The starting design was a 65-residue helical minibinder, set against a loop-rich patch of a bacterial NlpC/P60 domain-containing protein.

Target sequence: MKRSEIVDAAMATLRTPFMHQGRIAGLALDCVGLYVHVCQVLGIDCIDTTGYARDPYDGTLERELDRQPCLERISLSDAREGDILAMRISKAPQHIAIHAGLIGGHPYIIHSSEEAGHVCHHRVDSTWRHRILLAYRFKGVEE

Starting binder: QMSPERREYGEAIFKRLVTGGANIEDLSPEEIEALRQYVRNPRADADPRELAVLRALERFLDARA

The predicted pose of the binder on its target:
């Protein structure tokens, strides 16, 4: 799959309302639901553990991302369009977003934000940059 | 006019649907009507985020009618 196809699949869900454990694009998505949706659209096998607590996953988000068959961990400095970013809510990675590439030289992300109440697309400013802790890449992704 | 039992029934359908535990295409006409009644009669204390989802679902259901 191409990096643009990953971003396009995510962009198609813009303004979907946020709901914990939401899995239906256009109706309700949480941050994991957005990732699962992108995988489903592109035919990518992923692991979706259902029934988790209000916060992401019973265990750490890092452990769940590390066990995804379709992802590999990469250096944060290599993150670019189509990569998965793990972000802290407080201290540990508990949220994910999709790197949406550069607009005017500035990185953008797509994520289902509880704070915003929906899937949104916005610039990564210095505040957001400090929240990004880990990056992952879809295996076999192309330019 | 919505009984507590009717509301609880519609809510269960709503939660199964939005979490992917049920497909809209598999719901019976009676289940669809219960769901429609639920989305049109939100509780007075409903969370604004839940209201946004209910409104999105109402539009979806109205398009199918």
């Amino acid at each position: 799959m191409k990096r643009s196809e990953i971003v396009d699949a995510a962009m198609a869900t813009l303004r979907t309302p946020f709901m914990h454990q939401g899995r239906i694009a256009g109706l309700a998505l949480d941050c994991v639901g957005l990732y699962v949706h992108v995988c489903q659209v592109l035919g990518i096998d992923c692991i979706d553990t259902t029934g988790y607590a209000r916060d992401p996953y019973d265990g750490t988000l890092e452990r769940e991302l590390d066990r995804q068959p379709c992802l590999e961990r990469i250096s944060l400095s290599d993150a670019r369009e189509g990569d998965i970013l793990a972000m802290r809510i407080s201290k540990a990675p508990q949220h994910i977003a999709i790197h949406a590439g550069l607009i005017g030289g500035h990185p953008y992300i797509i994520h289902s934000s509880e704070e915003a109440g929906h899937v949104c697309h916005h610039r990564v400013d210095s505040t957001w940059r400090h929240r990004i802790l880990l990056a992952y890449r879809f295996k076999g992704v192309e330019e | 006019q919505m009984s507590p039992e009717r509301r609880e029934y519609g809510e269960a359908i709503f939660k199964r649907l939005v979490t992917g535990g049920a497909n809209i295409e598999d719901l019976s006409p009676e289940e669809i009507e219960a769901l429609r009644q639920y989305v049109r009669n939100p509780r007075a204390d409903a969370d604004p985020r839940e209201l946004a989802v209910l409104r999105a679902l109402e539009r979806f259901l109205d398009a199918r009618a």

On binder helix 1, Phe14 and Val18 leaned on target Met19, and Thr19 on target Gln21. Val18 also met target Ala28 and shared a backbone-to-backbone hydrogen bond with target Arg23. On helix 3, Val53 covered target Pro17, Met19 and Ala28, while Leu57 met target Leu27. Binder Arg49 formed a salt bridge with target Glu114 but lay near target Arg54. All structures and outcomes here are model predictions, and experiments might disagree.

## Mutant 1

p.Phe14Ile/p.Val18Ser versus the starting parent: the predicted binding advantage went to the parent. The mutant could not be placed reliably. A polar serine probably suited the greasy spot by target Met19 and Ala28 poorly, though the swaps were not separated.

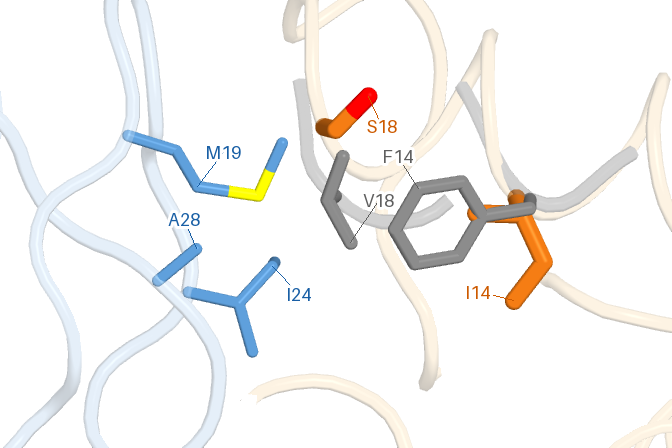
p.Phe14Ile/p.Val18Ser, with old side chains gray, new ones orange, and target Met19, Ile24 and Ala28 blue. The close-ups each come from a single predicted structure, whose polar contacts are dashed; the discussion ignores those that don't recur across predictions.

## Mutant 2

For p.Phe14Val/p.Phe60Arg, the interface was predicted to bind far better. Val14 gave up the contact with target Met19, while Arg60 hydrogen-bonded to the backbone of target Ala25, where phenylalanine had held nothing. A long hydrogen-bond donor plausibly suits an exposed loop, but either swap could have contributed. Both were kept.

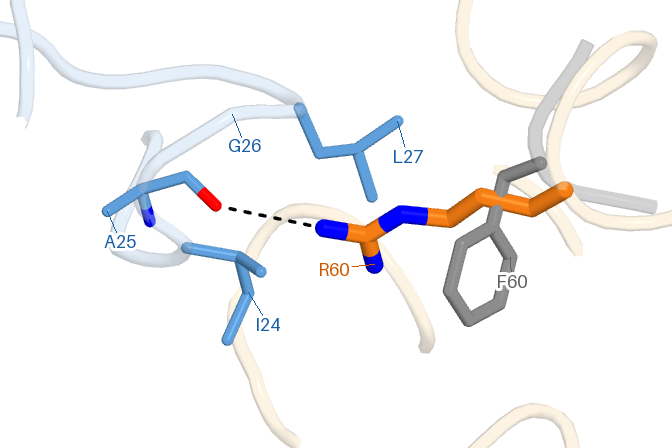
p.Phe60Arg beside target Ile24, Ala25, Gly26 and Leu27.

## Mutant 3

Carrying p.Pro48Arg/p.Glu58Gln, the binder was expected to bind better than the parent. Unlike proline, Arg48 grazed target Glu115, Ala116 and Gly117, while position 58 stayed out of contact. Both swaps made the binder more positive, which may have helped near the target's glutamates. This became the parent.

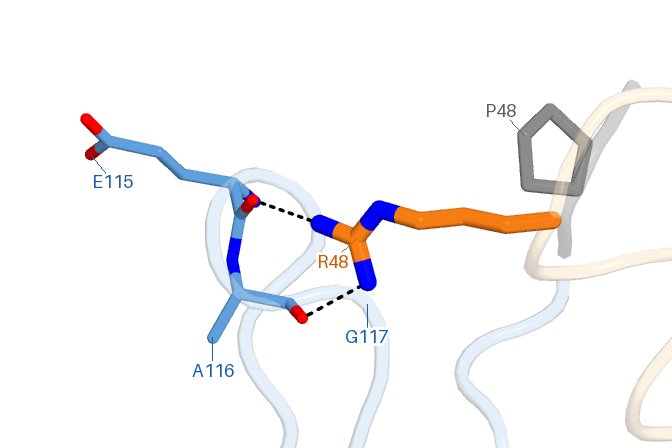
p.Pro48Arg near target Glu115, Ala116 and Gly117.

## Mutant 4

The short version for p.Arg49Leu: better predicted binding. Leucine still rested on target Gly117 but lost the salt bridge to target Glu114. Perhaps that bridge had not repaid the cost of holding a positive charge near target Arg54. The swap was carried forward.

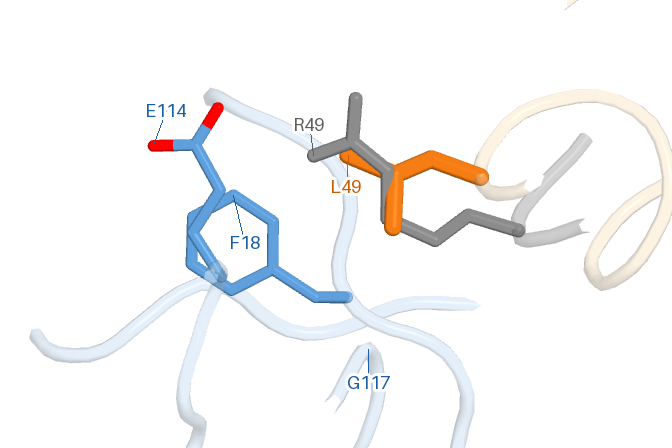
p.Arg49Leu with target Phe18, Glu114 and Gly117.

## Mutant 5

p.Thr19Asn/p.Ala52Ile versus the parent: a large advantage to the parent in computed binding. Thr19 had skimmed target Gln21 and Arg23, and Ala52 had sat against target Pro17. No dependable arrangement emerged for the mutant, so crowding by Ile52 is only a guess.

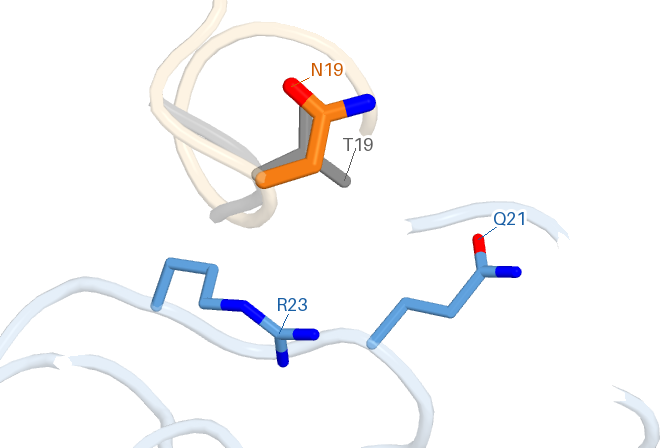
p.Thr19Asn next to target Gln21 and Arg23.

## Mutant 6

With p.Thr19Ile, the modelled interface bound far worse. Isoleucine pressed against target Gln21, which threonine had only brushed, and binder Arg60 picked up target Leu27. These added contacts did not explain the loss.

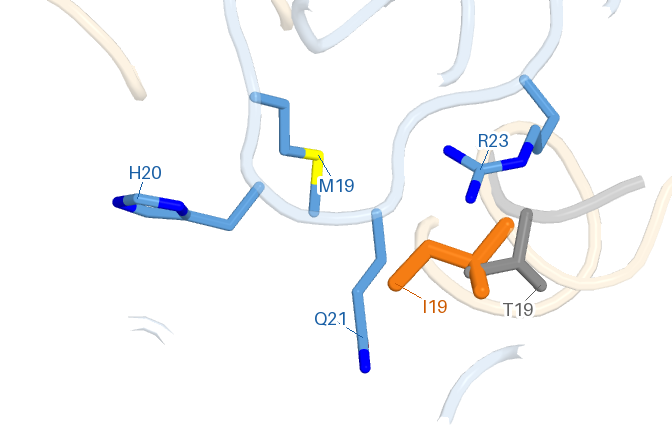
p.Thr19Ile among target Met19, His20, Gln21 and Arg23.

## Mutant 7

Carrying p.Leu17Val/p.Gly20Ile, the binder was predicted to bind worse than the parent. Position 17 kept its faint contact with target Ile24 and Leu27, but position 20 no longer reached target Ile24. A branched side chain may have strained this parent's loop after helix 1.

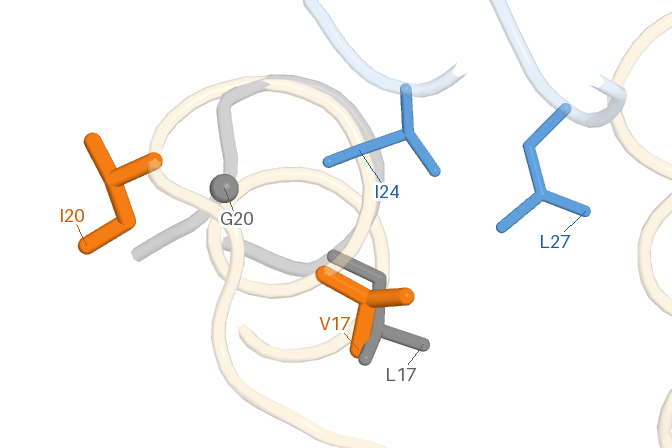
p.Leu17Val/p.Gly20Ile facing target Ile24 and Leu27.

## Mutant 8

The short version for p.Leu17Ala/p.Gly20Ser: much worse expected binding. Ala17 lost leucine's light touch on target Leu27, and Ser20 lost glycine's on target Ile24. Thinner hydrophobic cover could have mattered, as could the altered loop.

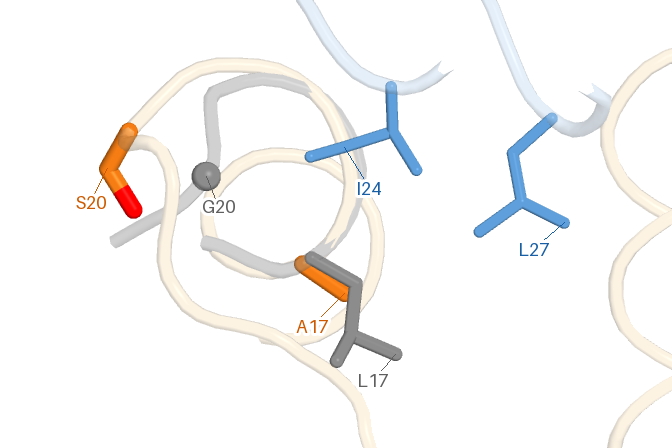
p.Leu17Ala/p.Gly20Ser alongside target Ile24 and Leu27.

## Mutant 9

p.Gly20Asp versus the parent: predicted binding heavily favored the parent. Glycine had just reached target Ile24, and the mutant found no convincing fit. This single swap showed that position 20 was sensitive in this parent, without revealing whether charge or loop shape was responsible.

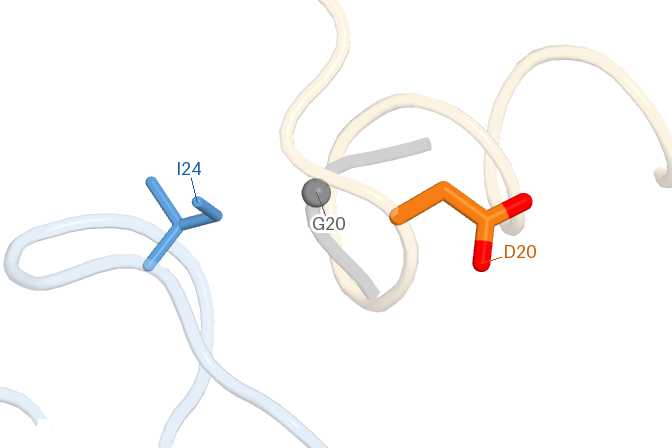
p.Gly20Asp near target Ile24.

## Mutant 10

For p.Leu17Met/p.Leu49His/p.Ala52Leu, the interface was computed to bind far worse. Met17 stayed peripheral, like leucine. His49 traded target Gly117 for Phe18 and Glu114, hydrogen-bonding to the latter's backbone, while Leu52 kept target Pro17 and added Gly117. The bulkier Leu52 may have displaced its neighbor, but no swap was isolated.

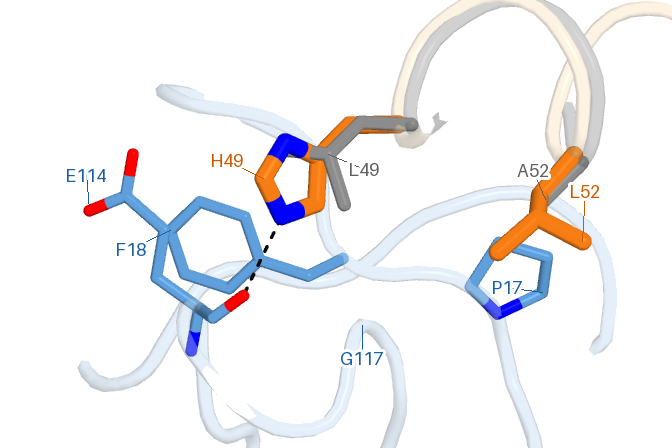
p.Leu49His/p.Ala52Leu with target Pro17, Phe18, Glu114 and Gly117.

## Mutant 11

Carrying p.Gly20Ser/p.Arg60Asp, the binder was expected to bind far worse than the parent, and its placement was uncertain. Aspartate cannot donate the hydrogen bond that Arg60 had offered target Ala25. However, Ser20 had also featured in an earlier large loss, so the blame remained open.

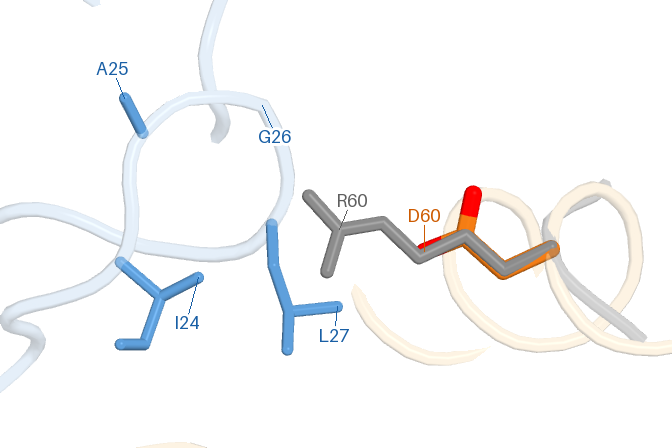
p.Arg60Asp, overlaid on the parent's pose, by target Ile24 through Leu27.

## Mutant 12

The short version for p.Val18Leu/p.Ala52Val: far weaker predicted binding. Val18 had nestled among target Met19, Leu27 and Ala28, with Ala52 against target Pro17. Enlarging both left no trustworthy complex, suggesting that at least one site had little spare room.

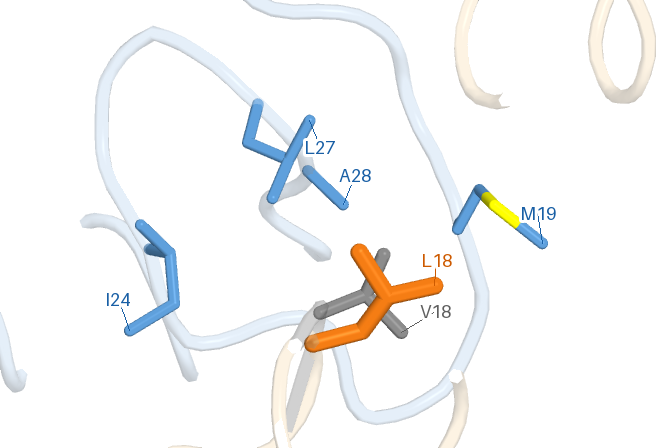
p.Val18Leu amid target Met19, Ile24, Leu27 and Ala28.

## Mutant 13

p.Leu17Val/p.Ala22Val/p.Leu57Val versus the parent: advantage to the mutant in modelled binding. Position 17 remained marginal, position 22 stayed off the interface, and Val57 only grazed target Leu27, where leucine had packed. Binder Arg60 gained contact with Leu27 as Val18 lost it, and Val53 regained target Ala28. Smaller side chains may have let the helices settle differently. All three swaps entered the parent.

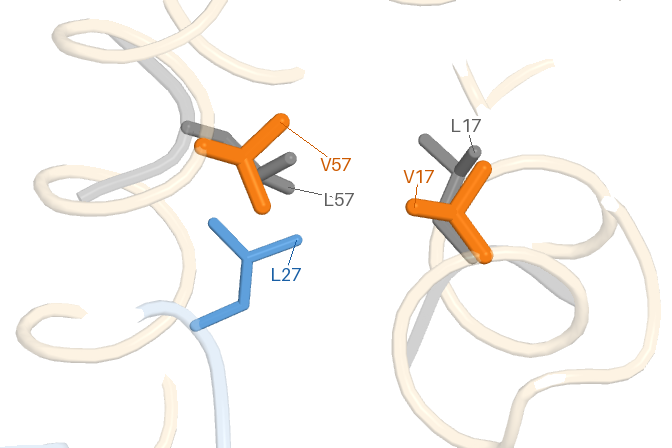
p.Leu17Val/p.Leu57Val around target Leu27.

## Mutant 14

With p.Ile24Leu, the interface was predicted to bind about the same. This binder loop position made no lasting target contact in either form, though binder Val18 recovered target Leu27. The parent stayed.

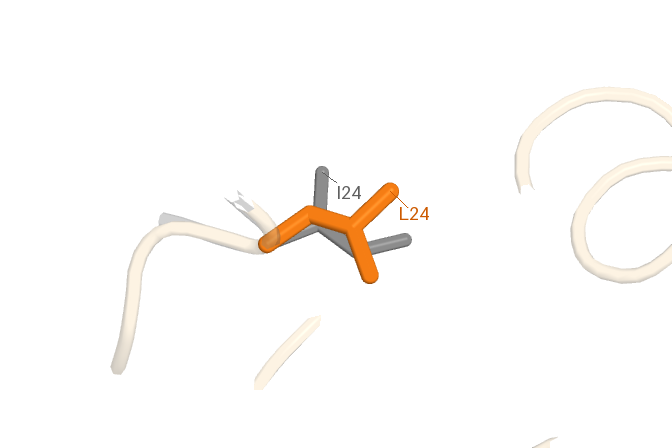
p.Ile24Leu in the binder, with no target residue near enough to draw.

## Mutant 15

Carrying p.Lys15Asn/p.Thr19Ile, the binder was computed to bind like the parent. Asn15 newly brushed target Met19, and Ile19 added Met19 to threonine's contact with target Gln21. Ile19 had been very costly alone, so either Asn15 or the newer parent apparently made it tolerable. Neither swap was kept.

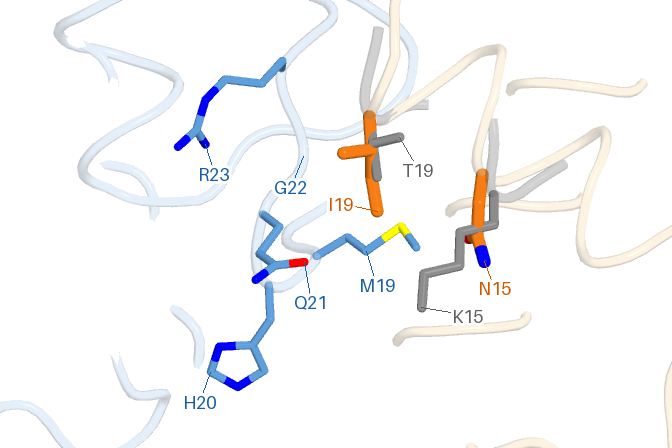
p.Lys15Asn/p.Thr19Ile along target Met19 through Arg23.

## Mutant 16

The short version for p.Arg48Met/p.Arg60Lys: worse expected binding. Met48 lost arginine's light contacts with target Glu114 and Glu115, whereas Lys60 still lay against target Leu27. Lost attraction to the acidic loop is a reasonable reading, although lysine may also have been a poorer substitute.

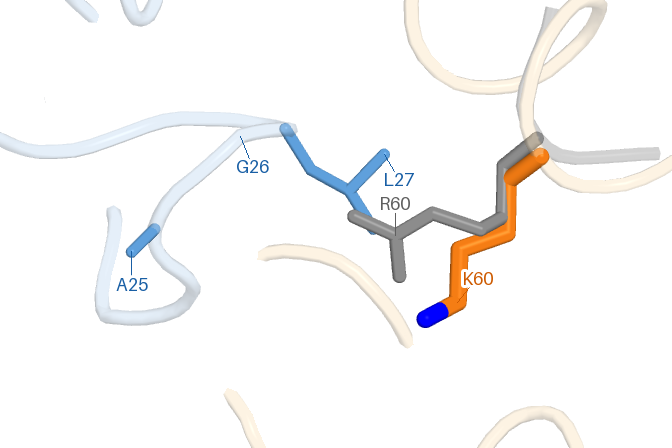
p.Arg60Lys beside target Ala25, Gly26 and Leu27.

## Mutant 17

p.Val18Pro/p.Val53Ile/p.Val57Ala versus the parent: the parent led by a wide margin in predicted binding, and the mutant had no credible docking. Val18 and Val53 had both gripped target Met19 and Ala28, with Val57 at the edge. Proline could have distorted helix 1 and the hydrogen bond to target Arg23, though the other swaps may have added harm.

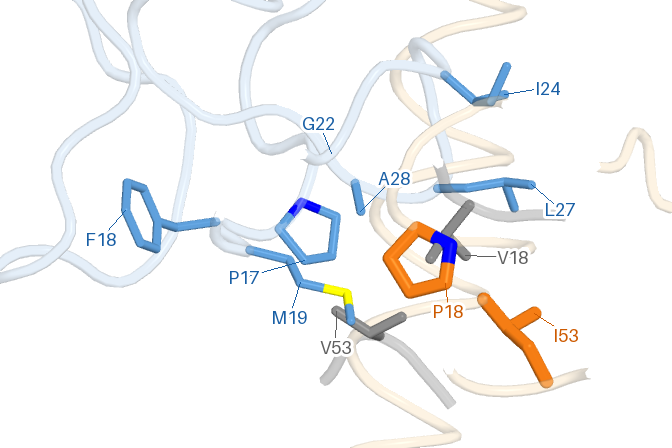
p.Val18Pro/p.Val53Ile, overlaid on the parent's pose, with target Pro17, Met19, Leu27 and Ala28.

## Mutant 18

For p.Thr19Ile/p.Gly20Glu/p.Leu49Ala, the modelled interface bound much as before. Ile19 retained target Gln21 and Ala49 retained target Gly117, while Glu20 lost glycine's faint contacts with target Arg23 and Ile24. The contacts did not explain this tolerance after the earlier losses at positions 19 and 20. The parent was retained.

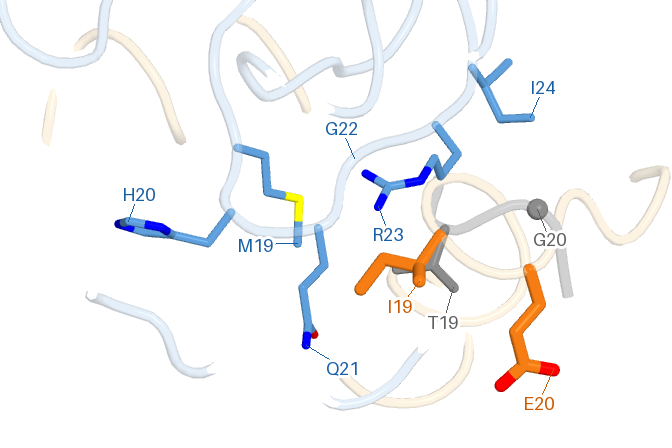
p.Thr19Ile/p.Gly20Glu along target Met19 through Ile24.

## The resulting design

Mutant 13 was the overall best, with a confidently modelled interface and far better predicted binding than the start. It carried p.Phe14Val/p.Leu17Val/p.Ala22Val/p.Pro48Arg/p.Arg49Leu/p.Leu57Val/p.Glu58Gln/p.Phe60Arg.

Final binder: QMSPERREYGEAIVKRVVTGGVNIEDLSPEEIEALRQYVRNPRADADRLELAVLRAVQRRLDARA

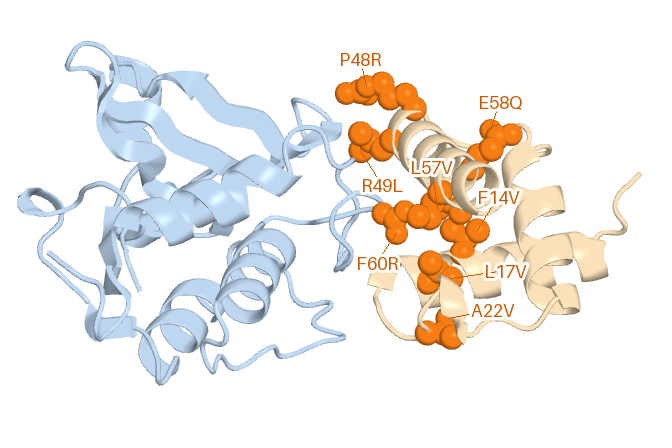
The final complex, with the target pale blue, the binder pale orange, and side chains changed from the start as orange spheres.

The predictions favored compact hydrophobic side chains over target Pro17, Met19, Leu27 and Ala28. Binder Val18 and Val53 carried that core, supported by Ala52 and Ala56, with Val18's backbone bonded to target Arg23 and Thr19 against target Gln21. At the rim, they preferred leucine to arginine at binder position 49, over target Gly117. Arginines at 48, near the target's glutamates, and at 60, by target Leu27, also appeared favorable, though neither was tested alone.

The models disfavored mutants that enlarged Ala52, replaced Val18 with something polar, larger or helix-breaking, or made position 60 acidic, always alongside other swaps. Binder Thr19 and Gly20 looked safest left alone, since mutants changing them at best tied and often lost heavily in predicted binding.